The target is a DUF7793 domain-containing protein from Saprospira grandis: MLGNKYYFFLFKKMYISGKNINPQIIMMTEELIRLKSIGPIDYYLRPDKIIYAKFDASKKSLTVKDIDESLLLLEEQAKIQGQALLVLVNLHQMPSLPIEVRKHLRSKEVSQFHENSKATALVISNSLSRLLGNLLLTLVTGQVIKLFATEEKAIDWLKQL

The starting minibinder is: DDEYTIDDLLGLSPPEKEEVKERFEKLLDLALFFFAGKDGNEEIYRAARRELDRILFGSDDDD

This is the structural model for those sequences.
Amino acid sequence: MLGNKYYFFLFKKMYISGKNINPQIIMMTEELIRLKSIGPIDYYLRPDKIIYAKFDASKKSLTVKDIDESLLLLEEQAKIQGQALLVLVNLHQMPSLPIEVRKHLRSKEVSQFHENSKATALVISNSLSRLLGNLLLTLVTGQVIKLFATEEKAIDWLKQL
Amino acid sequence: DDEYTIDDLLGLSPPEKEEVKERFEKLLDLALFFFAGKDGNEEIYRAARRELDRILFGSDDDD
């Protein structure tokens, strides 16, 4: 059994590097590992390496800075994993989107950061949004994006890729 | 089961279709957050809106 000095040394190294790494990542647990909260979004790393983004609309409105910080977090995760990411997004609580945020999401700046995504599953309770999303987003983008009623079905789909 | 079909969309009133369009445009912006658009998110957004207008209102190619 390794002594307390070994765990303390590793924890210090991660903290000094300035990365917001949850200490539980070192232990390689079966649980969700909290990566960071950015505005209304909580980011987790799942044991299967899927990135889980959960929106909480009761917190804060989404800002341009939140988008830019999120894109940097996702870029860093793709580098750590050595591959483009599988992403699960929980949208049961849709955030408020000010017009400047919506314009930024459509910008070249955001587009340039998205090369880090392999596939994205969106979980949303509204069945009409799912119908339209699945019809339009996959047809128009050529990207692998699908919408699901439940996280369980979304994860199953992501794992088949 | 509460799944919608294309026929259900065609039966909506004009105000209901406008509500659907607005809700989808917000969803589209959020979806653009999480995937790569090589040609730019604006082009993808406009293409998706054009198809949505075609489904809900018949055609948007007259403009």
């Amino acid at each position: 059994m390794l002594g307390n000095k070994y765990y303390f040394f590793l924890f210090k190294k991660m903290y000094i590097s300035g990365k917001n790494i949850n200490p539980q990542i070192i232990m390689m647990t079966e649980e969700l590992i909290r990566l960071k909260s950015i505005g209304p979004i909580d980011y987790y790393l799942r044991p299967d390496k899927i990135i889980y983004a959960k929106f909480d609309a009761s917190k804060k409105s989404l800002t341009v800075k939140d988008i830019d910080e999120s894109l940097l977090l996702l870029e860093e995760q793709a580098k750590i994993q050595g591959q483009a990411l599988l992403v699960l997004v929980n949208l049961h609580q849709m955030p408020s989107l000010p017009i400047e945020v919506r314009k930024h999401l459509r910008s070249k700046e955001v587009s340039q950061f998205h090369e880090n995504s392999k596939a994205t599953a969106l979980v949303i309770s509204n069945s009409l949004s799912r119908l339209l999303g699945n019809l339009l987003l996959t047809l128009v983008t050529g990207q692998v994006i699908k919408l699901f009623a439940t996280e369980e079905k979304a994860i199953d789909w992501l794992k088949q890729l | 089961d509460d799944e919608y079909t294309i026929d259900d969309l065609l039966g909506l009133s004009p105000p209901e279709k406008e509500e659907v369009k607005e809700r989808f445009e917000k969803l589209l912006d959020l979806a653009l957050f999480f995937f790569a658009g090589k040609d730019g998110n604006e082009e993808i957004y406009r293409a998706a809106r054009r198809e949505l207008d075609r489904i809900l209102f018949g055609s948007d190619d007259d403009d």

The site is largely hydrophobic. The binder's second helix lies among target residues such as F55, I67, L97 and L137, with target R102 and R106 alongside, while its first and third helices make flanking contacts. All structures and binding outcomes here are computed, and none has been measured in an experiment. Every mutation is in the binder, and each mutant is built on, and compared with, the best design so far.

## Position 37

In which direction does G37S shift affinity for the target? Neither; predicted affinity is about unchanged. Loop residue G37 only grazes target H114, and serine adds just a brush with target S111. Binder N41 loses its hydrogen bonds to S111, while E22 and E25 gain salt bridges to target R102, perhaps an even trade. Glycine stays.

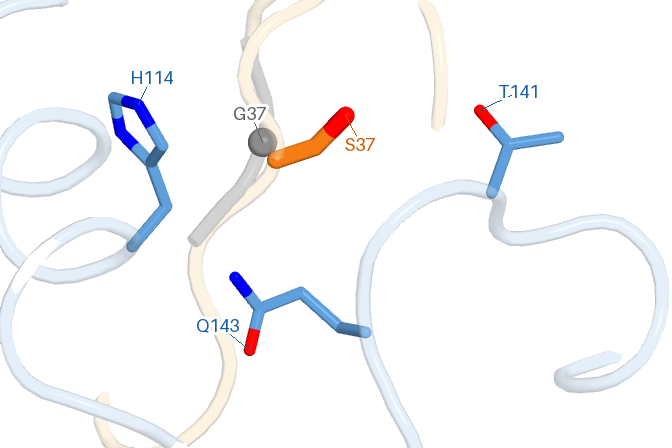
G37S near target H114, T141 and Q143, with the old side chain gray, the new one orange and target residues blue. Only one of the repeated predictions is pictured each time, with dashes for its possible hydrogen bonds; the description keeps to bonds found in a majority of the models.

## Position 23

Hypothetically, would R23Q make the binder worse or better? Neither, by prediction. In the second helix, R23 skims target N126 and S129, and glutamine skims only S129. The positive charge seems to contribute little here, and arginine stays.

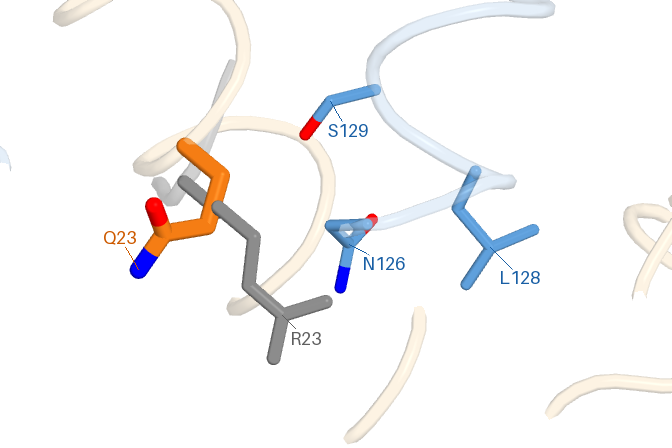
R23Q beside target N126, L128 and S129.

## Positions 30 and 32

Could L30M with L32Y give a tighter hold on the target? No, the predicted hold is looser. Both sit in the second helix. Methionine keeps most of L30's hydrophobic partners, exchanging target P95 for L91. Tyrosine rests against target T141, but position 32 loses its backbone hydrogen bond to target H114. Either mutation could be responsible, and both are dropped.

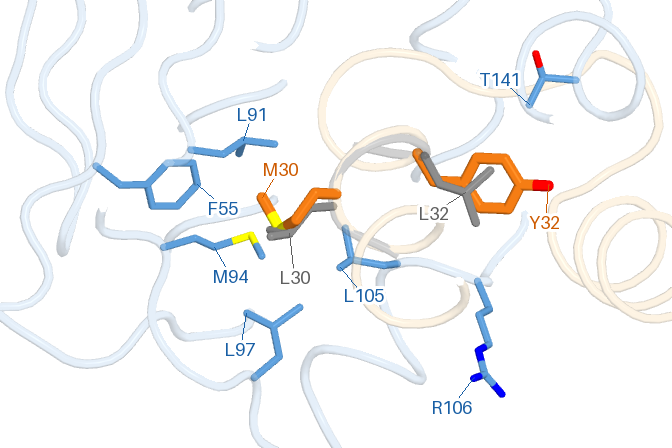
L30M and L32Y among target F55, L91, M94, L97 and T141.

## Position 52

Does L52A tighten or loosen the complex? Neither; the modelled complex is about as tight. L52, in the third helix, lies against target L132 and L136, which alanine hardly reaches. That packing appears dispensable, or is offset as binder L12, F24 and L30 gain contacts. Leucine stays.

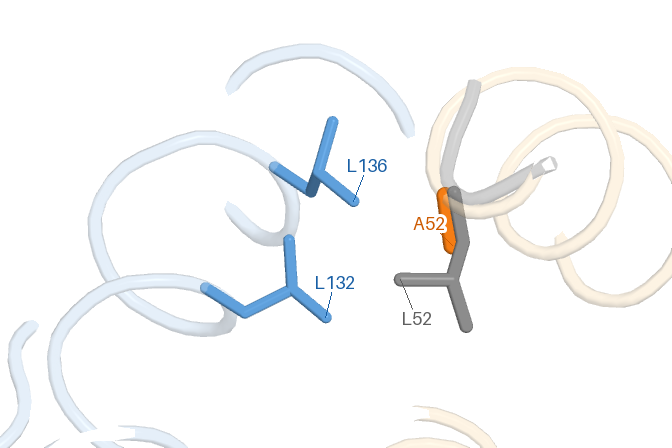
L52A next to target L132 and L136.

## Positions 41 and 52

Is binding gained or reduced with N41M and L52M? Predicted binding is reduced. In the third helix, N41 hydrogen-bonds to target S111 and the backbone of target L105, whereas methionine lacks the polar amide and finds no stable partner. M52 keeps target L132 but loses L136. Since position 52 tolerates alanine, N41M is the likelier cause, though it is not tested alone. Neither is kept.

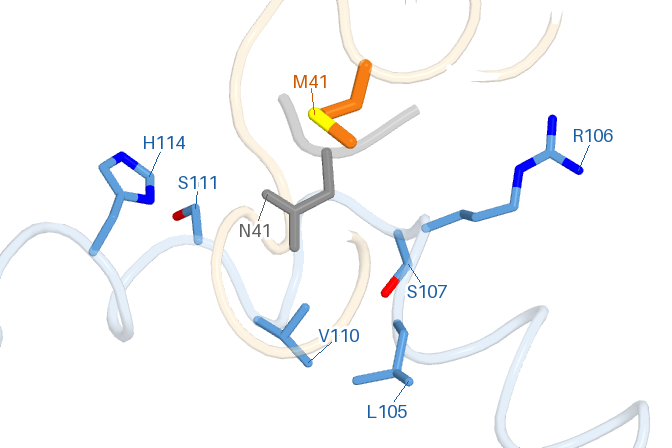
N41M near target L105, R106 and S111.

## Position 4

Would you say Y4F raises binding? It doesn't; it lowers predicted binding. Y4, in the loop before the first helix, sits against target S127 and L128. Phenylalanine removes only the hydroxyl, yet the mutant cannot be placed reliably on the target. The contacts don't explain this, and tyrosine stays.

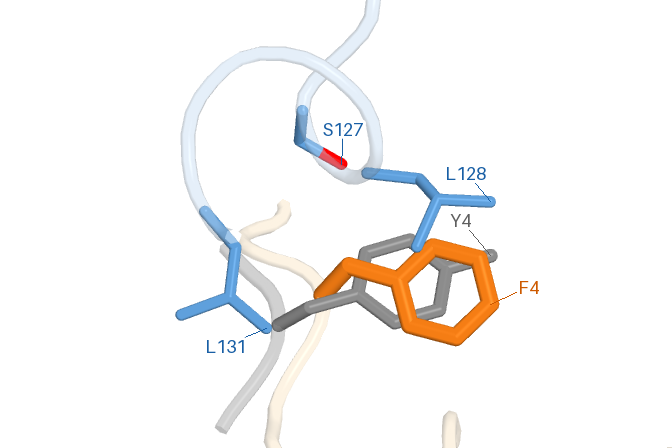
Y4F beside target S127, L128 and L131.

## Position 24

Which way does F24I move affinity? Upward; predicted affinity rises. In the second helix, F24 meets target L132, G133 and L136, while isoleucine meets S129 and L132. Along the same helix, binder L30 gains target L91 and A31 gains target I145, although some flanking contacts go. The smaller hydrophobic side chain may let this helix settle more snugly. This mutant becomes the best design so far.

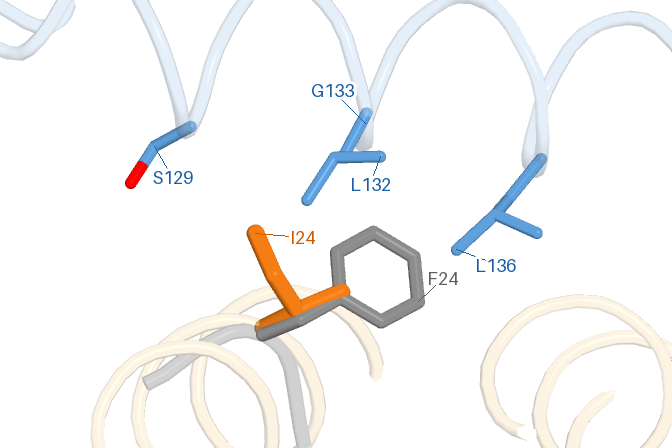
F24I against target S129, L132, G133 and L136.

## Position 28

Would L28A make the binder worse or better? Far worse, according to the prediction. L28, in the second helix, leans on target L137, and with alanine no dependable bound arrangement emerges. A methyl group is probably too short to cover this hydrophobic surface, though there are no new contacts to confirm that. Leucine stays.

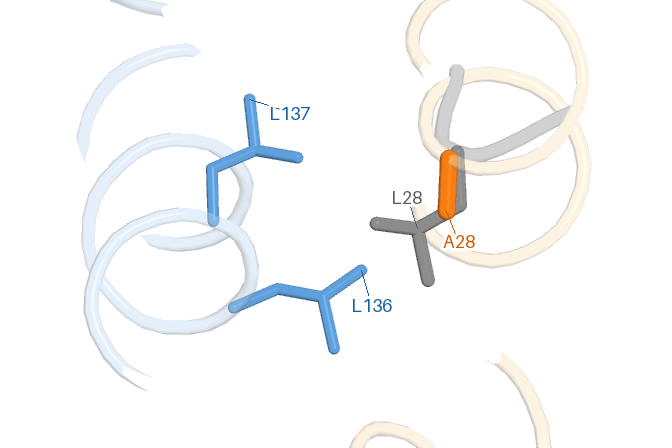
L28A beside target L136 and L137.

## Position 47

Could A47R strengthen the hold? No, the computed hold stays similar. From the third helix, alanine and arginine alike only brush target V140. The added charge finds no target partner, which suggests a tolerant edge position. Alanine stays.

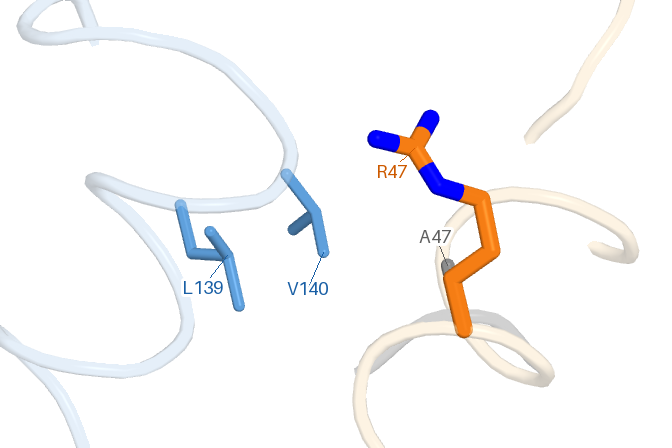
A47R near target L139 and V140.

## Position 29

In the model, does D29L tighten or loosen the complex? It tightens it. D29, in the second helix, forms salt bridges with target R102 and R106. Leucine gives these up but nestles against both arginines and target L97 and L105. Binder K26 also gains a hydrogen bond to the backbone of target P95.

Arginine has a long nonpolar stem, so an arginine-lined spot can suit a hydrophobic partner. Here, burying nonpolar surface seems worth more than pairing charges. D29L joins F24I in the best design so far.

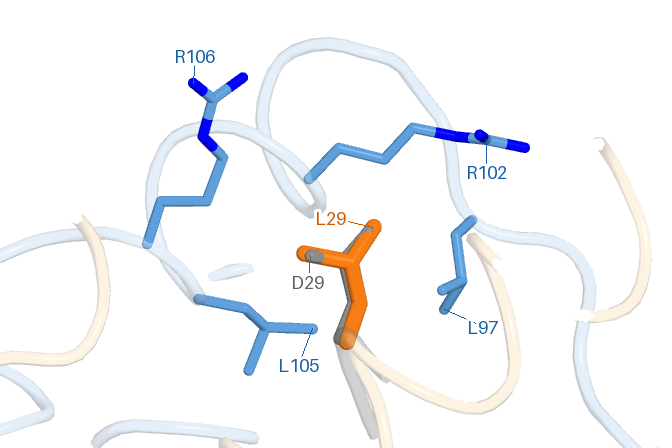
D29L among target L97, R102, L105 and R106.

## Positions 28 and 39

Do L28Y and D39N gain or reduce binding? They greatly reduce predicted binding. L28 now touches target L136 and L137, but tyrosine keeps only L137. Loop position 39 grazes target H114 and V140 with either side chain, and binder N41 loses its links to target L105, R106 and S111. Together with L28A, this suggests that position 28 needs leucine's size and shape, but D39N may share the blame. Both are dropped.

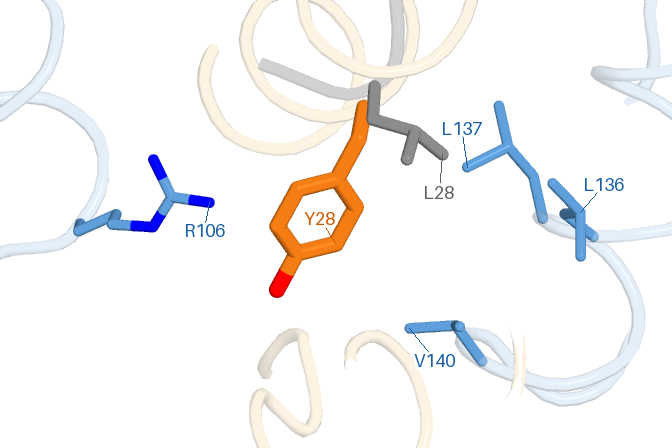
L28Y near target R106, L136, L137 and V140.

## Positions 23 and 33

Does R23I with F33Y raise binding? It doesn't; predicted binding falls sharply. Position 23 remains in only glancing contact. F33, in the second helix, fills a pocket lined by target I41, F55, L62, I67, S70, L71 and L105. Tyrosine hydrogen-bonds to target Y43 and S70 but loses F55 and L62. Burying its hydroxyl may cost more than those bonds return, although the paired mutations leave the cause uncertain. Neither is kept.

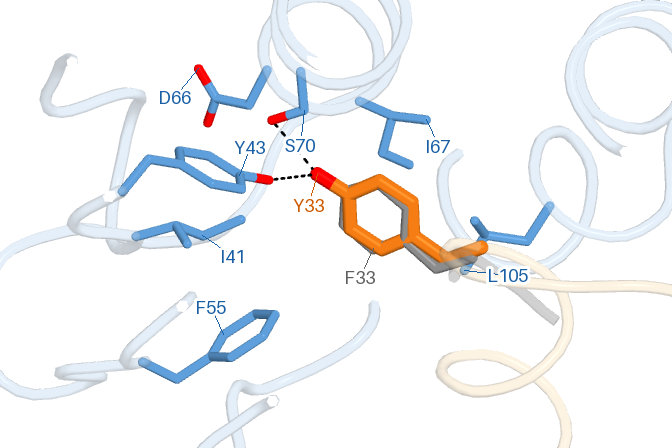
F33Y among target I41, Y43, F55, I67, S70 and L105.

## Position 33

In which direction does F33L shift affinity? Neither; expected affinity is much the same. Of the ring's partners, leucine retains only target I67 and L71, so the contacts alone would suggest a loss. The pocket may accept a smaller nonpolar occupant more readily than a larger polar one. Phenylalanine stays.

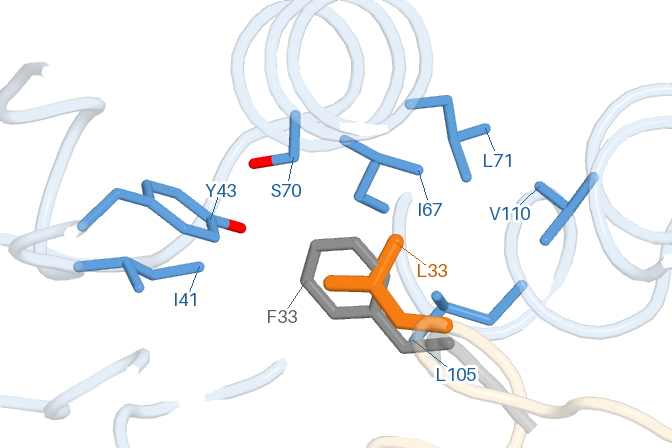
F33L among target I41, I67, S70, L71 and L105.

## Positions 36 and 38

Hypothetically, would A36P with K38P make the binder worse or better? Better, by prediction. Both lie in the loop after the second helix. A36 rests on target S117 and K118, whereas P36 meets target V110 and H114 and forms a backbone hydrogen bond to target Q143. K38 has no lasting contact, but P38 lies against H114. Binder F35 also gains a backbone hydrogen bond to Q143.

Proline restricts the backbone, so the pair may hold the loop in a shape that suits this surface. Neither can be credited alone, and both enter the best design so far.

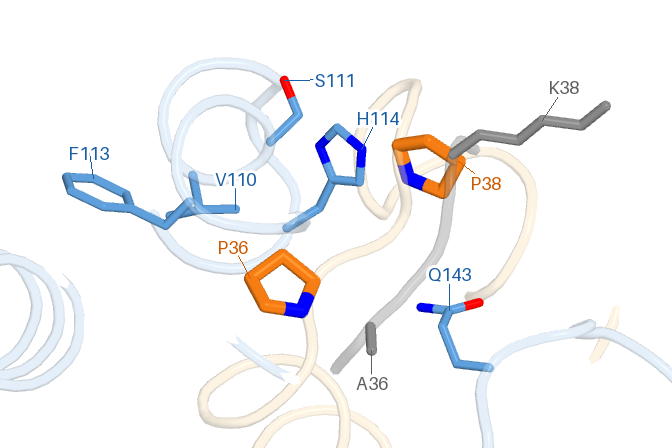
A36P and K38P near target V110, H114 and Q143, with the old binder laid onto the new pose.

## Positions 23 and 35

Could R23I with F35N give a tighter hold? No, the modelled hold stays similar. I23 just skims target M94 and S129. Loop residue F35 spreads over target S117 to T120 and Q143 to I145. Asparagine covers less but hydrogen-bonds to target T120 and the backbone of V144, perhaps making up the difference. Neither mutation is kept, though the tolerance of R23I here points to F33Y as the cause of the earlier drop.

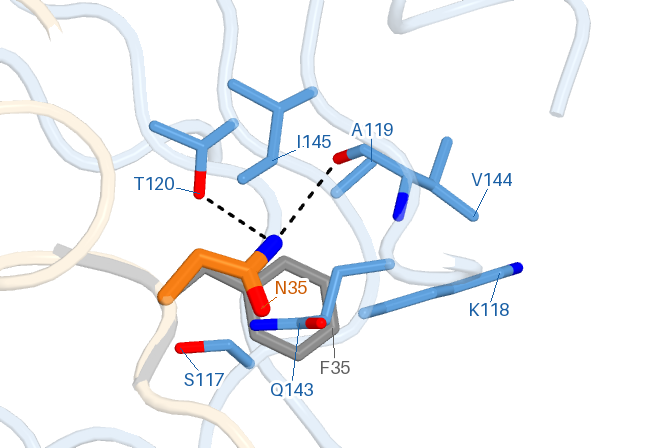
F35N among target S117, T120, Q143, V144 and I145.

## Positions 26 and 35

Do K26Q and F35N tighten or loosen the complex? Neither; the computed complex is about as tight. In the second helix, K26 lies against target M94 and L97 and hydrogen-bonds to the backbone of P95. Glutamine bonds to the L97 backbone instead and touches target R102, while N35 repeats its polar contacts. These look like even exchanges, and neither is kept.

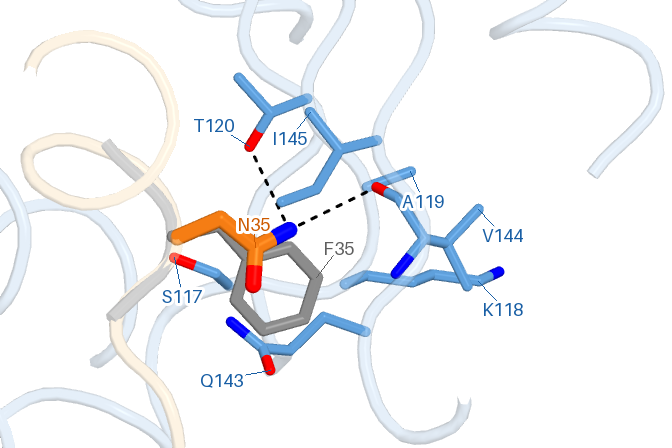
F35N beside target T120, Q143 and V144.

## Position 30

Is binding gained or reduced with L30D? Predicted binding is greatly reduced. L30 is tucked among target F55, L91, M94, P95 and L97, and aspartate keeps only L91 and M94. Neighbouring binder K26 also loses its hydrogen bond to P95. A short, charged side chain probably leaves this hydrophobic pocket underfilled and is costly to strip of water. Leucine stays.

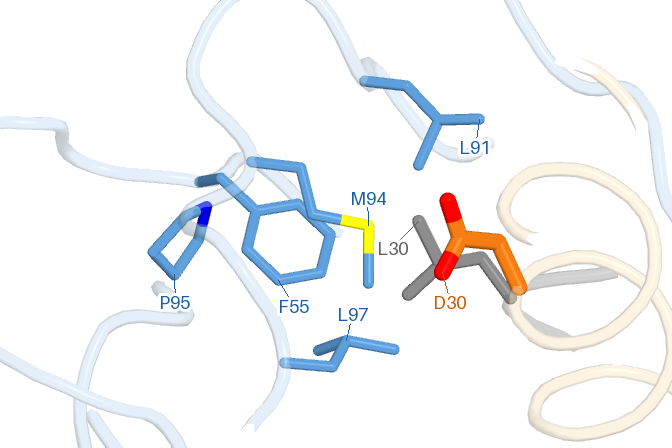
L30D among target F55, L91, M94, P95 and L97.

## Position 35

Does F35N alone raise binding? It doesn't; predicted binding is flat. Asparagine again trades the ring's broad packing for hydrogen bonds to target T120 and V144, while binder F34 loses its own bond to T120. This surface seems to accept either chemistry, and phenylalanine stays.

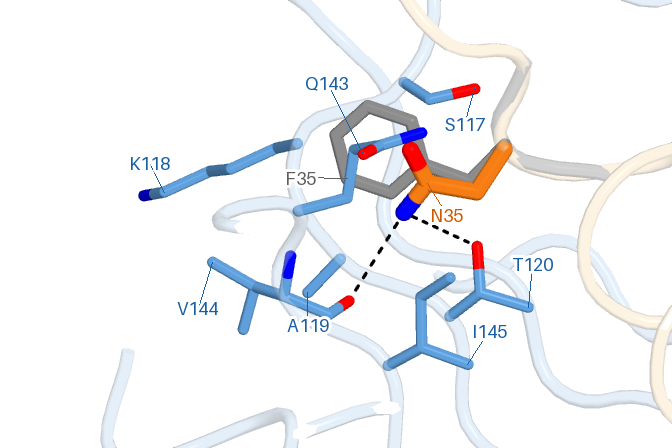
F35N near target S117, T120, V144 and I145.

## What the target wants

The overall best design carries F24I, D29L, A36P and K38P. It has a confidently modelled interface and is predicted to bind far better than the starting design: DDEYTIDDLLGLSPPEKEEVKERIEKLLLLALFFFPGPDGNEEIYRAARRELDRILFGSDDDD

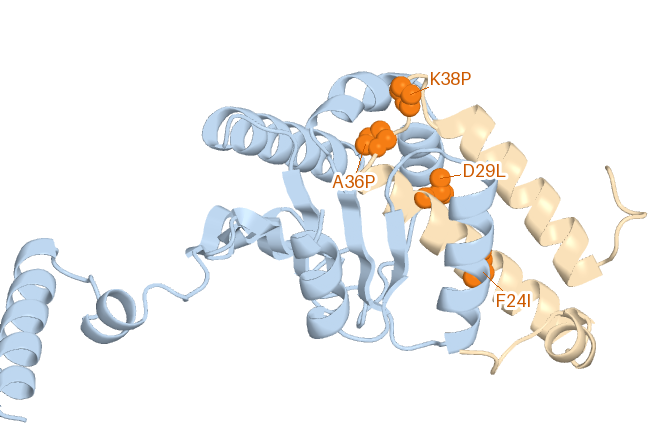
The whole final complex, with the target pale blue, the binder pale orange and side chains that differ from the start as orange spheres.

The predictions favor a hydrophobic second helix as the core of the interface. That means isoleucine over phenylalanine at binder position 24, leucine at 28 against target L136 and L137, leucine at 29 against the target's arginine stems, and leucine at 30 in the pocket around target F55. Position 33 takes phenylalanine or leucine. Binder F34 also lies against target Y43, A53, F55 and V89, but is untested.

Beyond this helix, the predictions favor prolines at 36 and 38 together, tyrosine at 4 and, less certainly, asparagine at 41. Position 35 accepts a ring or a hydrogen-bonding amide, and the mutations tried at 23, 26, 37, 47 and 52 suggest some freedom there.

The predictions argue against charge at 29 or 30 in the form of aspartate, against shrinking 28 to alanine, and probably against tyrosine at 28 or 33. Within the core, they favor a well-fitting nonpolar side chain over an extra salt bridge or hydrogen bond.